# A nanobody against adenine phosphoribosyltransferase

Let's begin with the surface our binder covers, a patch of adenine phosphoribosyltransferase. It takes in a loop near the N-terminus, the strand that follows, and neighbouring loops and helices, reaching out to the C-terminal tail.

Here is the target: MSIYGDYIKSVIRTVPDWPQPGVNFRDITPVLQNSAAFRKLIDSFVHRYQELNLDAIAAIDARGFIIGAPVAYELGCSFVPVRKKGKLPFKTISETYTLEYGASTVELHSDAFREGDRILVMDDLIATGGTMLAAASLIQRSGGQVVETATIIDLPELGGAQKIRDAGHGVFAVCTFTENE

And here is the starting binder, a 124-residue nanobody: QVQLQESGGGLVQAGGSLRLSCTTSGFTGSVNAMSWFRQAPGEEREFVGAINVARGLTDYADSVKGRFTISRDNAKNTFYLQMNSLKTEDTAVYYCAKLTYGSSDGELDFYKHWGQGTQVTVSS

Here is the predicted structure of the unmutated complex.
């Protein structure tokens, strides 16, 4: 957890039973709308990564872009979008991931990375980890090195962070939520 | 190990009733919320309904409102789907799922814990 984790957690809004009964939606909008909180959020990532020699931030569509772009800007590295199939023009590579039910596909541009590029993968939240793992696989298939995966919120009871660690990748989260919070 | 186990499926005539069970195990603490989904052959899984027992809230798909009811037993380990006035279009494999919100609204990793499913067949 970052030095600002408790503060950011306190600013995040919980909307109970939205969009369906039994869901505690963790709304980051109050963090974004509060300039001091938003700065501290971005600083949490910049401080952690500024000496790791990242070549790029690979950010996951769409909320990962919100944090990935300012972090890439502050670190002076490139920003690479990872999007759902069909949303990127030009030549792409793709990875399909499956959960207990269904499948989804993410893509990135085939020319996004050079061999050995050092990449941070970012999203706003880790739940079951499927999208993050697919992004990490795409980066490795592109010749990139996944330095870490990073997020604002981890939901540890869903097991996604552990799946990512079991696959050999580090996970950083600014804060966590359990279902009883 | 967190597990969900559906049971109670079978063959039933149109207009009949059937009660499905979803037994939970391995969860930390009481399970207060559950969703039901169904999948007909060749179709995507579709939402049937959800309950949050702790807040007394339910939600149902329009196609089943007034006919289906979700509840939980007093031991807090089993959720039920009571299906009344069944129609042939209710034929499907029924799944319970622990309802959570994941990254990116509407992503499949939104529902982490699925049961194996139980077949319901409604004959005319």
């Amino acid at each position: 957890m970052s030095i600002y984790g408790d503060y950011i957690k306190s600013v995040i809004r919980t909307v109970p039973d939205w969009p369906q009964p039994g869901v505690n939606f963790r709304d980051i909008t109050p963090v974004l709308q509060n300039s001091a909180a938003f700065r501290k959020l971005i600083d949490s990532f910049v401080h952690r990564y500024q000496e790791l020699n990242l070549d790029a931030i690979a950010a996951i569509d769409a909320r990962g872009f919100i944090i990935g772009a300012p972090v890439a800007y502050e670190l002076g590295c490139s920003f690479v979008p990872v999007r759902k199939k069909g949303k990127l023009p030009f030549k792409t590579i793709s990875e399909t991931y499956t959960l207990e039910y269904g499948a989804s596909t993410v893509e990135l541009h085939s020319d996004a990375f050079r061999e050995g590029d050092r990449i941070l993968v970012m999203d706003d939240l880790i739940a079951t980890g499927g999208t993050m793992l697919a992004a990490a696989s795409l980066i490795q298939r592109s010749g990139g090195q996944v330095v870490e995966t990073a997020t604002i919120i981890d939901l540890p009871e869903l097991g996604g962070a552990q799946k990512i660690r079991d696959a050999g990748h580090g996970v950083f989260a600014v804060c966590t939520f359990t279902e009883n919070e | 190990q967190v597990q969900l186990q559906e049971s109670g499926g079978g063959l039933v005539q149109a207009g009949g009733s059937l009660r499905l069970s979803c037994t939970t195990s391995g969860f930390t603490g009481s399970v207060n919320a559950m969703s039901w989904f169904r999948q007909a052959p060749g179709e995507e899984r579709e939402f049937v309904g959800a309950i949050n027992v702790a807040r007394g809230l339910t939600d149902y798909a329009d196609s089943v409102k007034g006919r289906f009811t979700i509840s939980r037993d007093n031991a807090k380990n089993t959720f039920y789907l009571q299906m009344n006035s069944l129609k042939t279009e209710d034929t499907a494999v029924y799944y319970c799922a622990k309802l959570t919100y994941g990254s990116s609204d509407g992503e499949l990793d939104f529902y982490k814990h699925w049961g194996q499913g139980t077949q319901v067949t409604v004959s005319s």

Every structure we discuss, and every effect on binding, is computed rather than measured. Each variant is made from the running best and compared with it. Numbering runs sequentially along each chain, with no antibody scheme.

## CDR2, CDR3 and the target's N-terminal loop

With G106N, in CDR3, the binder's predicted association with the target seems to hold. Neither the start nor this variant settles into a reliable position on the target, so we have no contacts to interpret. We keep the start.

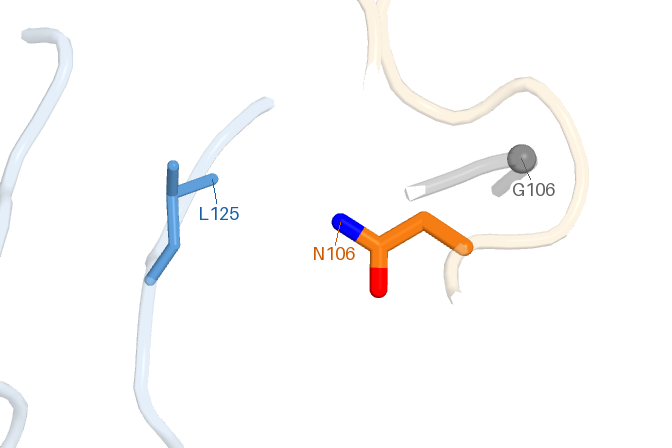
G106N near target L125, with the old binder laid onto the new pose, the old residue in gray, the new in orange and the target in blue. These views use one predicted model apiece and draw its polar contacts as dashes; some don't hold up in repeat predictions, and the text doesn't count them.

Carrying L99P, the binder forms an interaction predicted to be stronger than that of the running best. We now have a credible complex, in which this CDR3 proline rests against target G22 and V23. Proline is more compact than leucine, which may let the loops approach each other. We carry P99 forward.

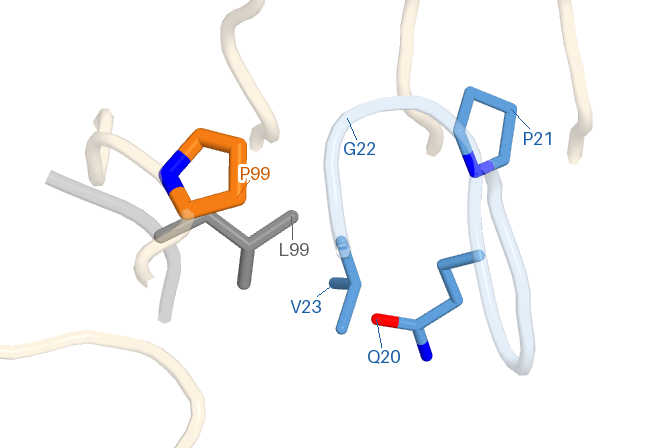
L99P beside target Q20, P21, G22 and V23.

According to the prediction, L57T makes the binder no better or worse at holding the target. In CDR2, the leucine lies against target D17 and P21. Threonine gives up P21 but adds a hydrogen bond to D17, while some CDR3 packing slips away. The gain and losses may cancel, and L57 stays.

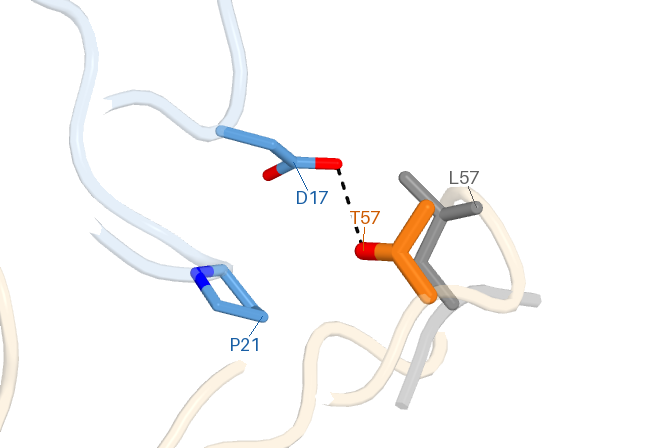
L57T with target D17 and P21.

If the binder undergoes P99Q, its complex is expected to form less readily. Glutamine still meets target G22 and V23, and even bonds to the backbone of P21. But binder Y101 loses its hold on target E157, and binder G102 loses a backbone hydrogen bond with target R26. The longer side chain probably displaces the residues that follow it, so we keep proline.

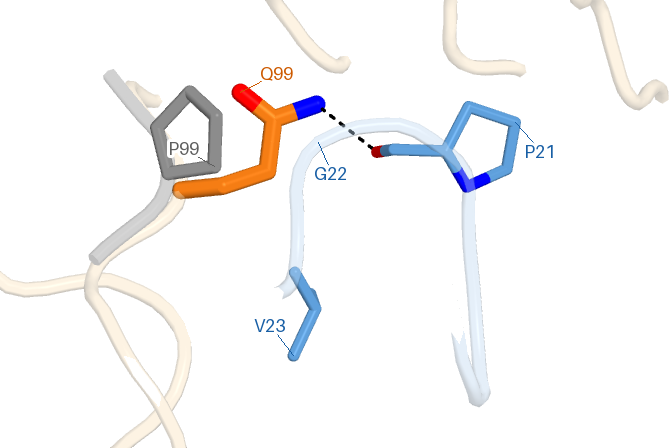
P99Q with target P21, G22 and V23.

The P99A variant, set against the running best, is modelled as a roughly equivalent binder. Alanine touches target V23 but no longer G22. Binder Y101 trades packing against target E157 for contacts with R26 and the backbone of T178. Taken together, the residues tried here suggest that compactness matters more than the proline ring itself. P99 remains.

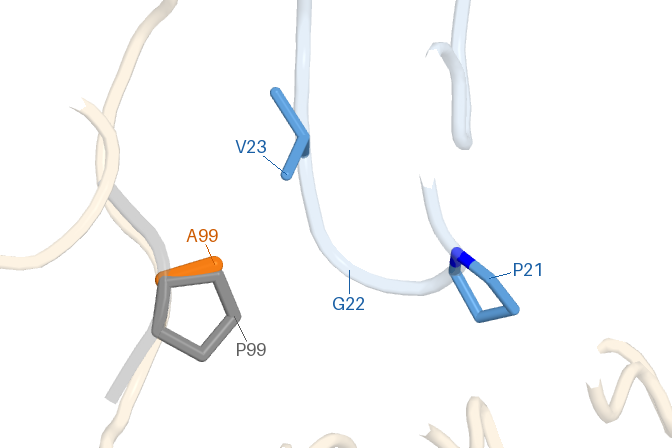
P99A with target P21, G22 and V23.

## The target's strand and C-terminal region

The binder is altered by I51Y/Y101N, and its predicted grip is kept about as it was. Position 51, in CDR2, only grazes target P21 with either residue. In CDR3, binder Y101 lies against target L155, E157, T178 and E179, with hydrogen bonds to E157 and the E179 backbone. Asparagine keeps only L155 but bonds to target R26, and some CDR2 packing is lost. The new bond may compensate, though we cannot separate the changes. Neither is kept.

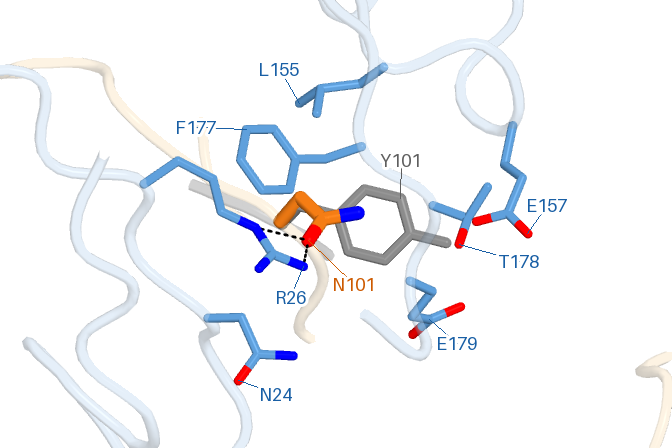
Y101N among target N24, R26, L155, E157, F177, T178 and E179.

With R55Y/T100L, the predicted association seems to deteriorate sharply. In the running best, R55 of CDR2 touches target P16 and forms a salt bridge with D17, while T100 of CDR3 leans on target L158. The variant cannot be placed with confidence. Losing the charge pair could be responsible, as could added bulk at 100, and we drop both changes.

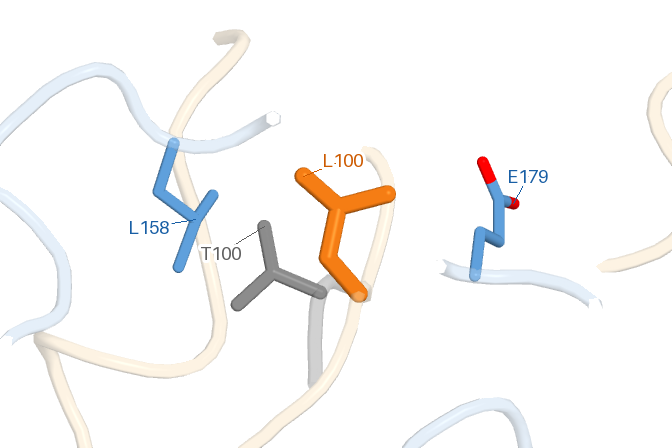
T100L with target L158 and E179.

Carrying Y101R, the binder forms a weaker computed interaction than the running best does. Arginine still reaches target L155, but it abandons tyrosine's other contacts and brings a positive charge close to target R26. Binder G102 loses its backbone bond with R26, and binder S103 leaves target L125. Repulsion is a likely cause, and the variant is set aside.

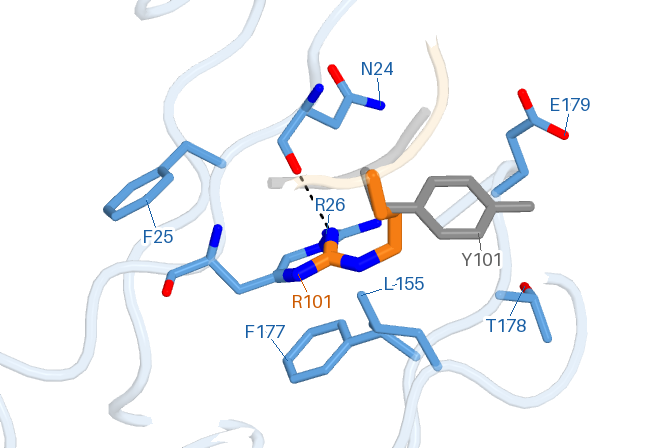
Y101R among target N24, F25, R26, L155, F177, T178 and E179.

## CDR3, from target Q20 to the strand

According to the prediction, Y111N makes the binder worse at holding the target. This CDR3 tyrosine only brushes target Q20 and V23, yet with asparagine the binder's placement becomes uncertain. Such light contacts don't explain the result; perhaps the ring supports the shape of CDR3. We retain Y111.

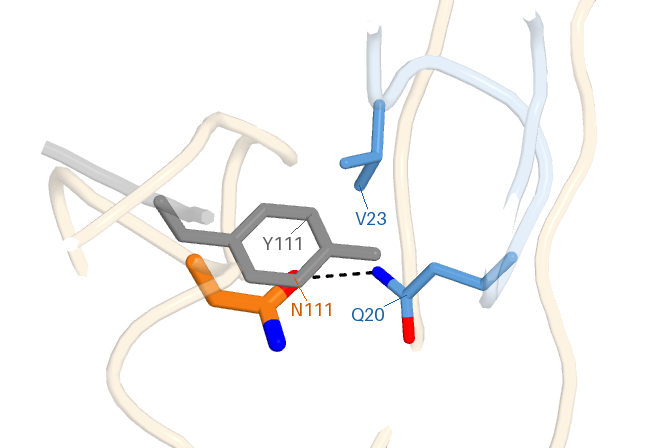
Y111N with target Q20 and V23.

If the binder undergoes E107L, its complex is predicted to form more readily. The glutamate, in CDR3, has no lasting partner on the target. Leucine settles against target Q20, which also gains a hydrogen bond with binder D59. A moderately sized nonpolar group can cover glutamine's methylenes and leave its amide free to bond, and that seems to outweigh packing lost at target D17, E157 and L125. L107 joins the running best.

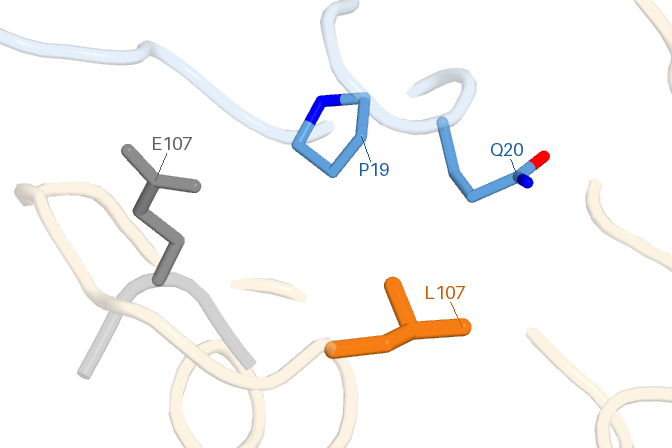
E107L with target P19 and Q20, the old binder laid onto the new pose.

The T100F/L108Y variant, set against the running best, is a far weaker binder in the prediction. Binder T100 now pairs backbone to backbone with target N24; phenylalanine lacks that bond and rests on target L158. Further along CDR3, position 108 touches the target's own Y101 with either side chain. The bond from binder D59 to target Q20 also disappears. Extra bulk may shift the loop, but we can't say which change is responsible, and neither goes forward.

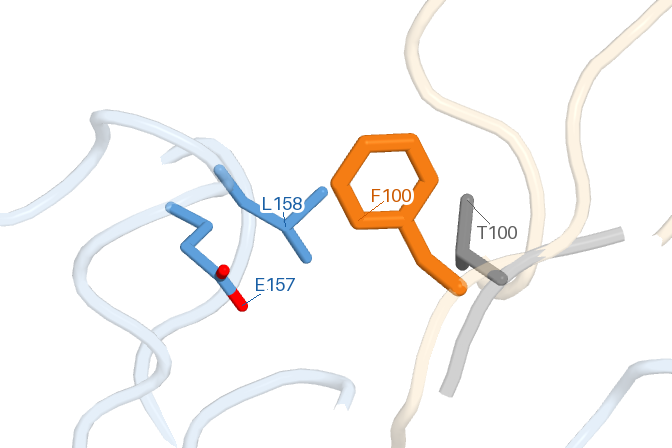
T100F with target E157 and L158.

The binder is altered by L107F, and its modelled grip is greatly loosened. Where leucine sits against target Q20, phenylalanine finds no stable contact, and binder D59 again loses its bond to Q20. Being hydrophobic is apparently not enough: a rigid ring may not fit where a smaller, branched chain does. Leucine stays.

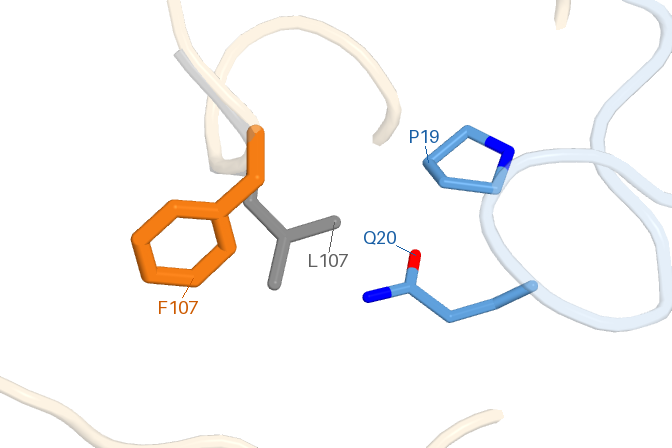
L107F with target P19 and Q20.

With Y101Q, the binder's computed association with the target seems to improve. Glutamine preserves tyrosine's packing against target N24 and L155. It gives up target E157, T178 and E179, and instead forms hydrogen bonds to R26 and the backbone of F177. A neutral amide can accept a bond from R26 where arginine would be repelled, and glutamine's longer reach may give it an edge over asparagine. We adopt Q101.

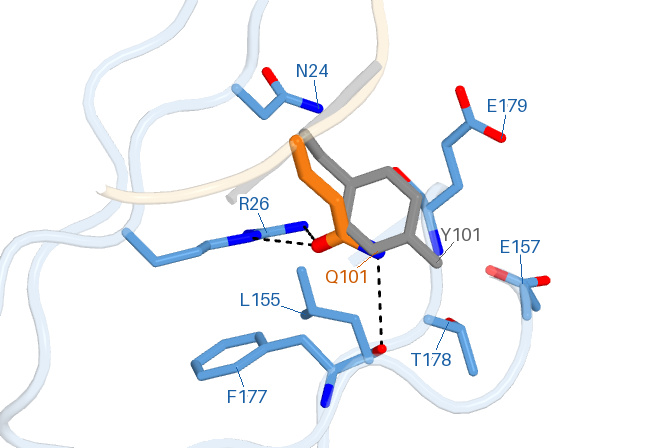
Y101Q among target N24, R26, L155, E157, F177, T178 and E179.

## Around target P21 and target Y101

Carrying T58L, the binder forms a predicted interaction that about matches that of the running best. Either residue at this CDR2 position merely skims target P21, so leucine probably has little to gain. Binder Q101 loses its bond to the target F177 backbone at no evident cost, which suggests that bond is dispensable. T58 stays.

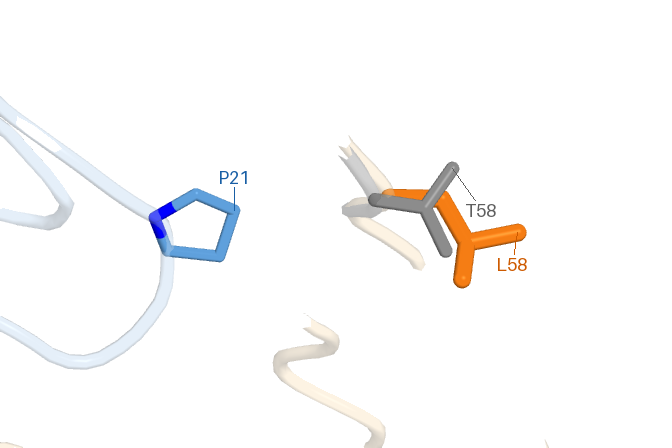
T58L beside target P21.

According to the prediction, D59N/G106N makes the binder better at holding the target. In CDR2, N59 sheds aspartate's charge and its packing against target Q20, while keeping the hydrogen bond to Q20 and the contact with P21. In CDR3, N106 bonds to target Y101, where glycine has no steady partner. Recall that G106N alone makes no clear difference to the start. It may help only once the binder is well seated, or the gain may come from D59N. We keep both.

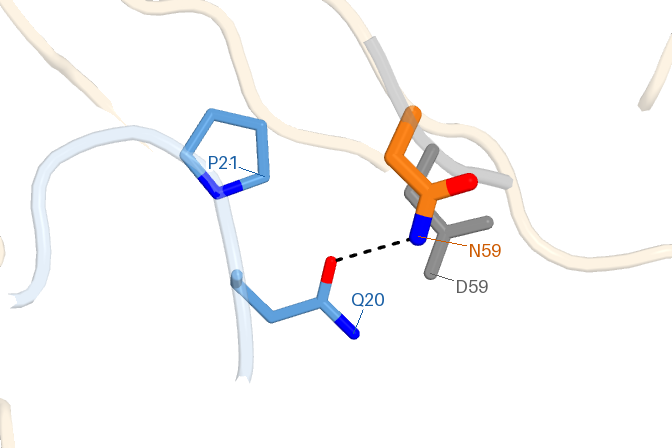
D59N with target Q20 and P21.

## The whole interface

The best design overall carries D59N/L99P/Y101Q/G106N/E107L, and is predicted to bind far better than the start.

Its sequence is: QVQLQESGGGLVQAGGSLRLSCTTSGFTGSVNAMSWFRQAPGEEREFVGAINVARGLTNYADSVKGRFTISRDNAKNTFYLQMNSLKTEDTAVYYCAKPTQGSSDNLLDFYKHWGQGTQVTVSS

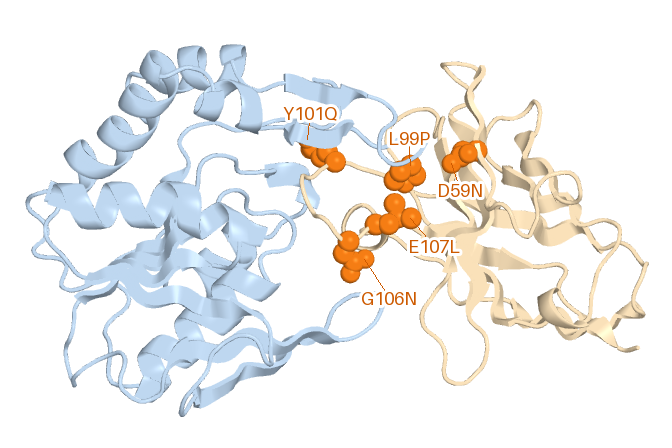
The final complex, with the target in pale blue, the binder in pale orange and the side chains that differ from the start as orange spheres.

So what does this target want from a binder? The predictions favor a CDR3 that lies along the target's strand, with binder T100 and G102 making backbone hydrogen bonds to target N24 and R26. Around that pairing, they favor a compact residue at binder position 99, glutamine at 101 facing target R26, leucine at 107 against target Q20, and tyrosine retained at 111. Asparagines at 59 and 106 are favored as a pair.

In the modelled complex, salt bridges also join binder R55 to target D17 and binder K98 to target E179. Binder F110 covers target P19, V23 and F25, while binder L108 and framework residues R45 and W114 gather around target Y101, though no variant tests these individually.

The predictions argue against a long side chain at binder position 99, a positive charge at 101 and an aromatic ring at 107. Less certainly, because the changes come in pairs, they warn against bulk at 100 or 108 and against removing the charge at 55. Above all, they favor side chains that fit without disturbing the backbone pairing beside them.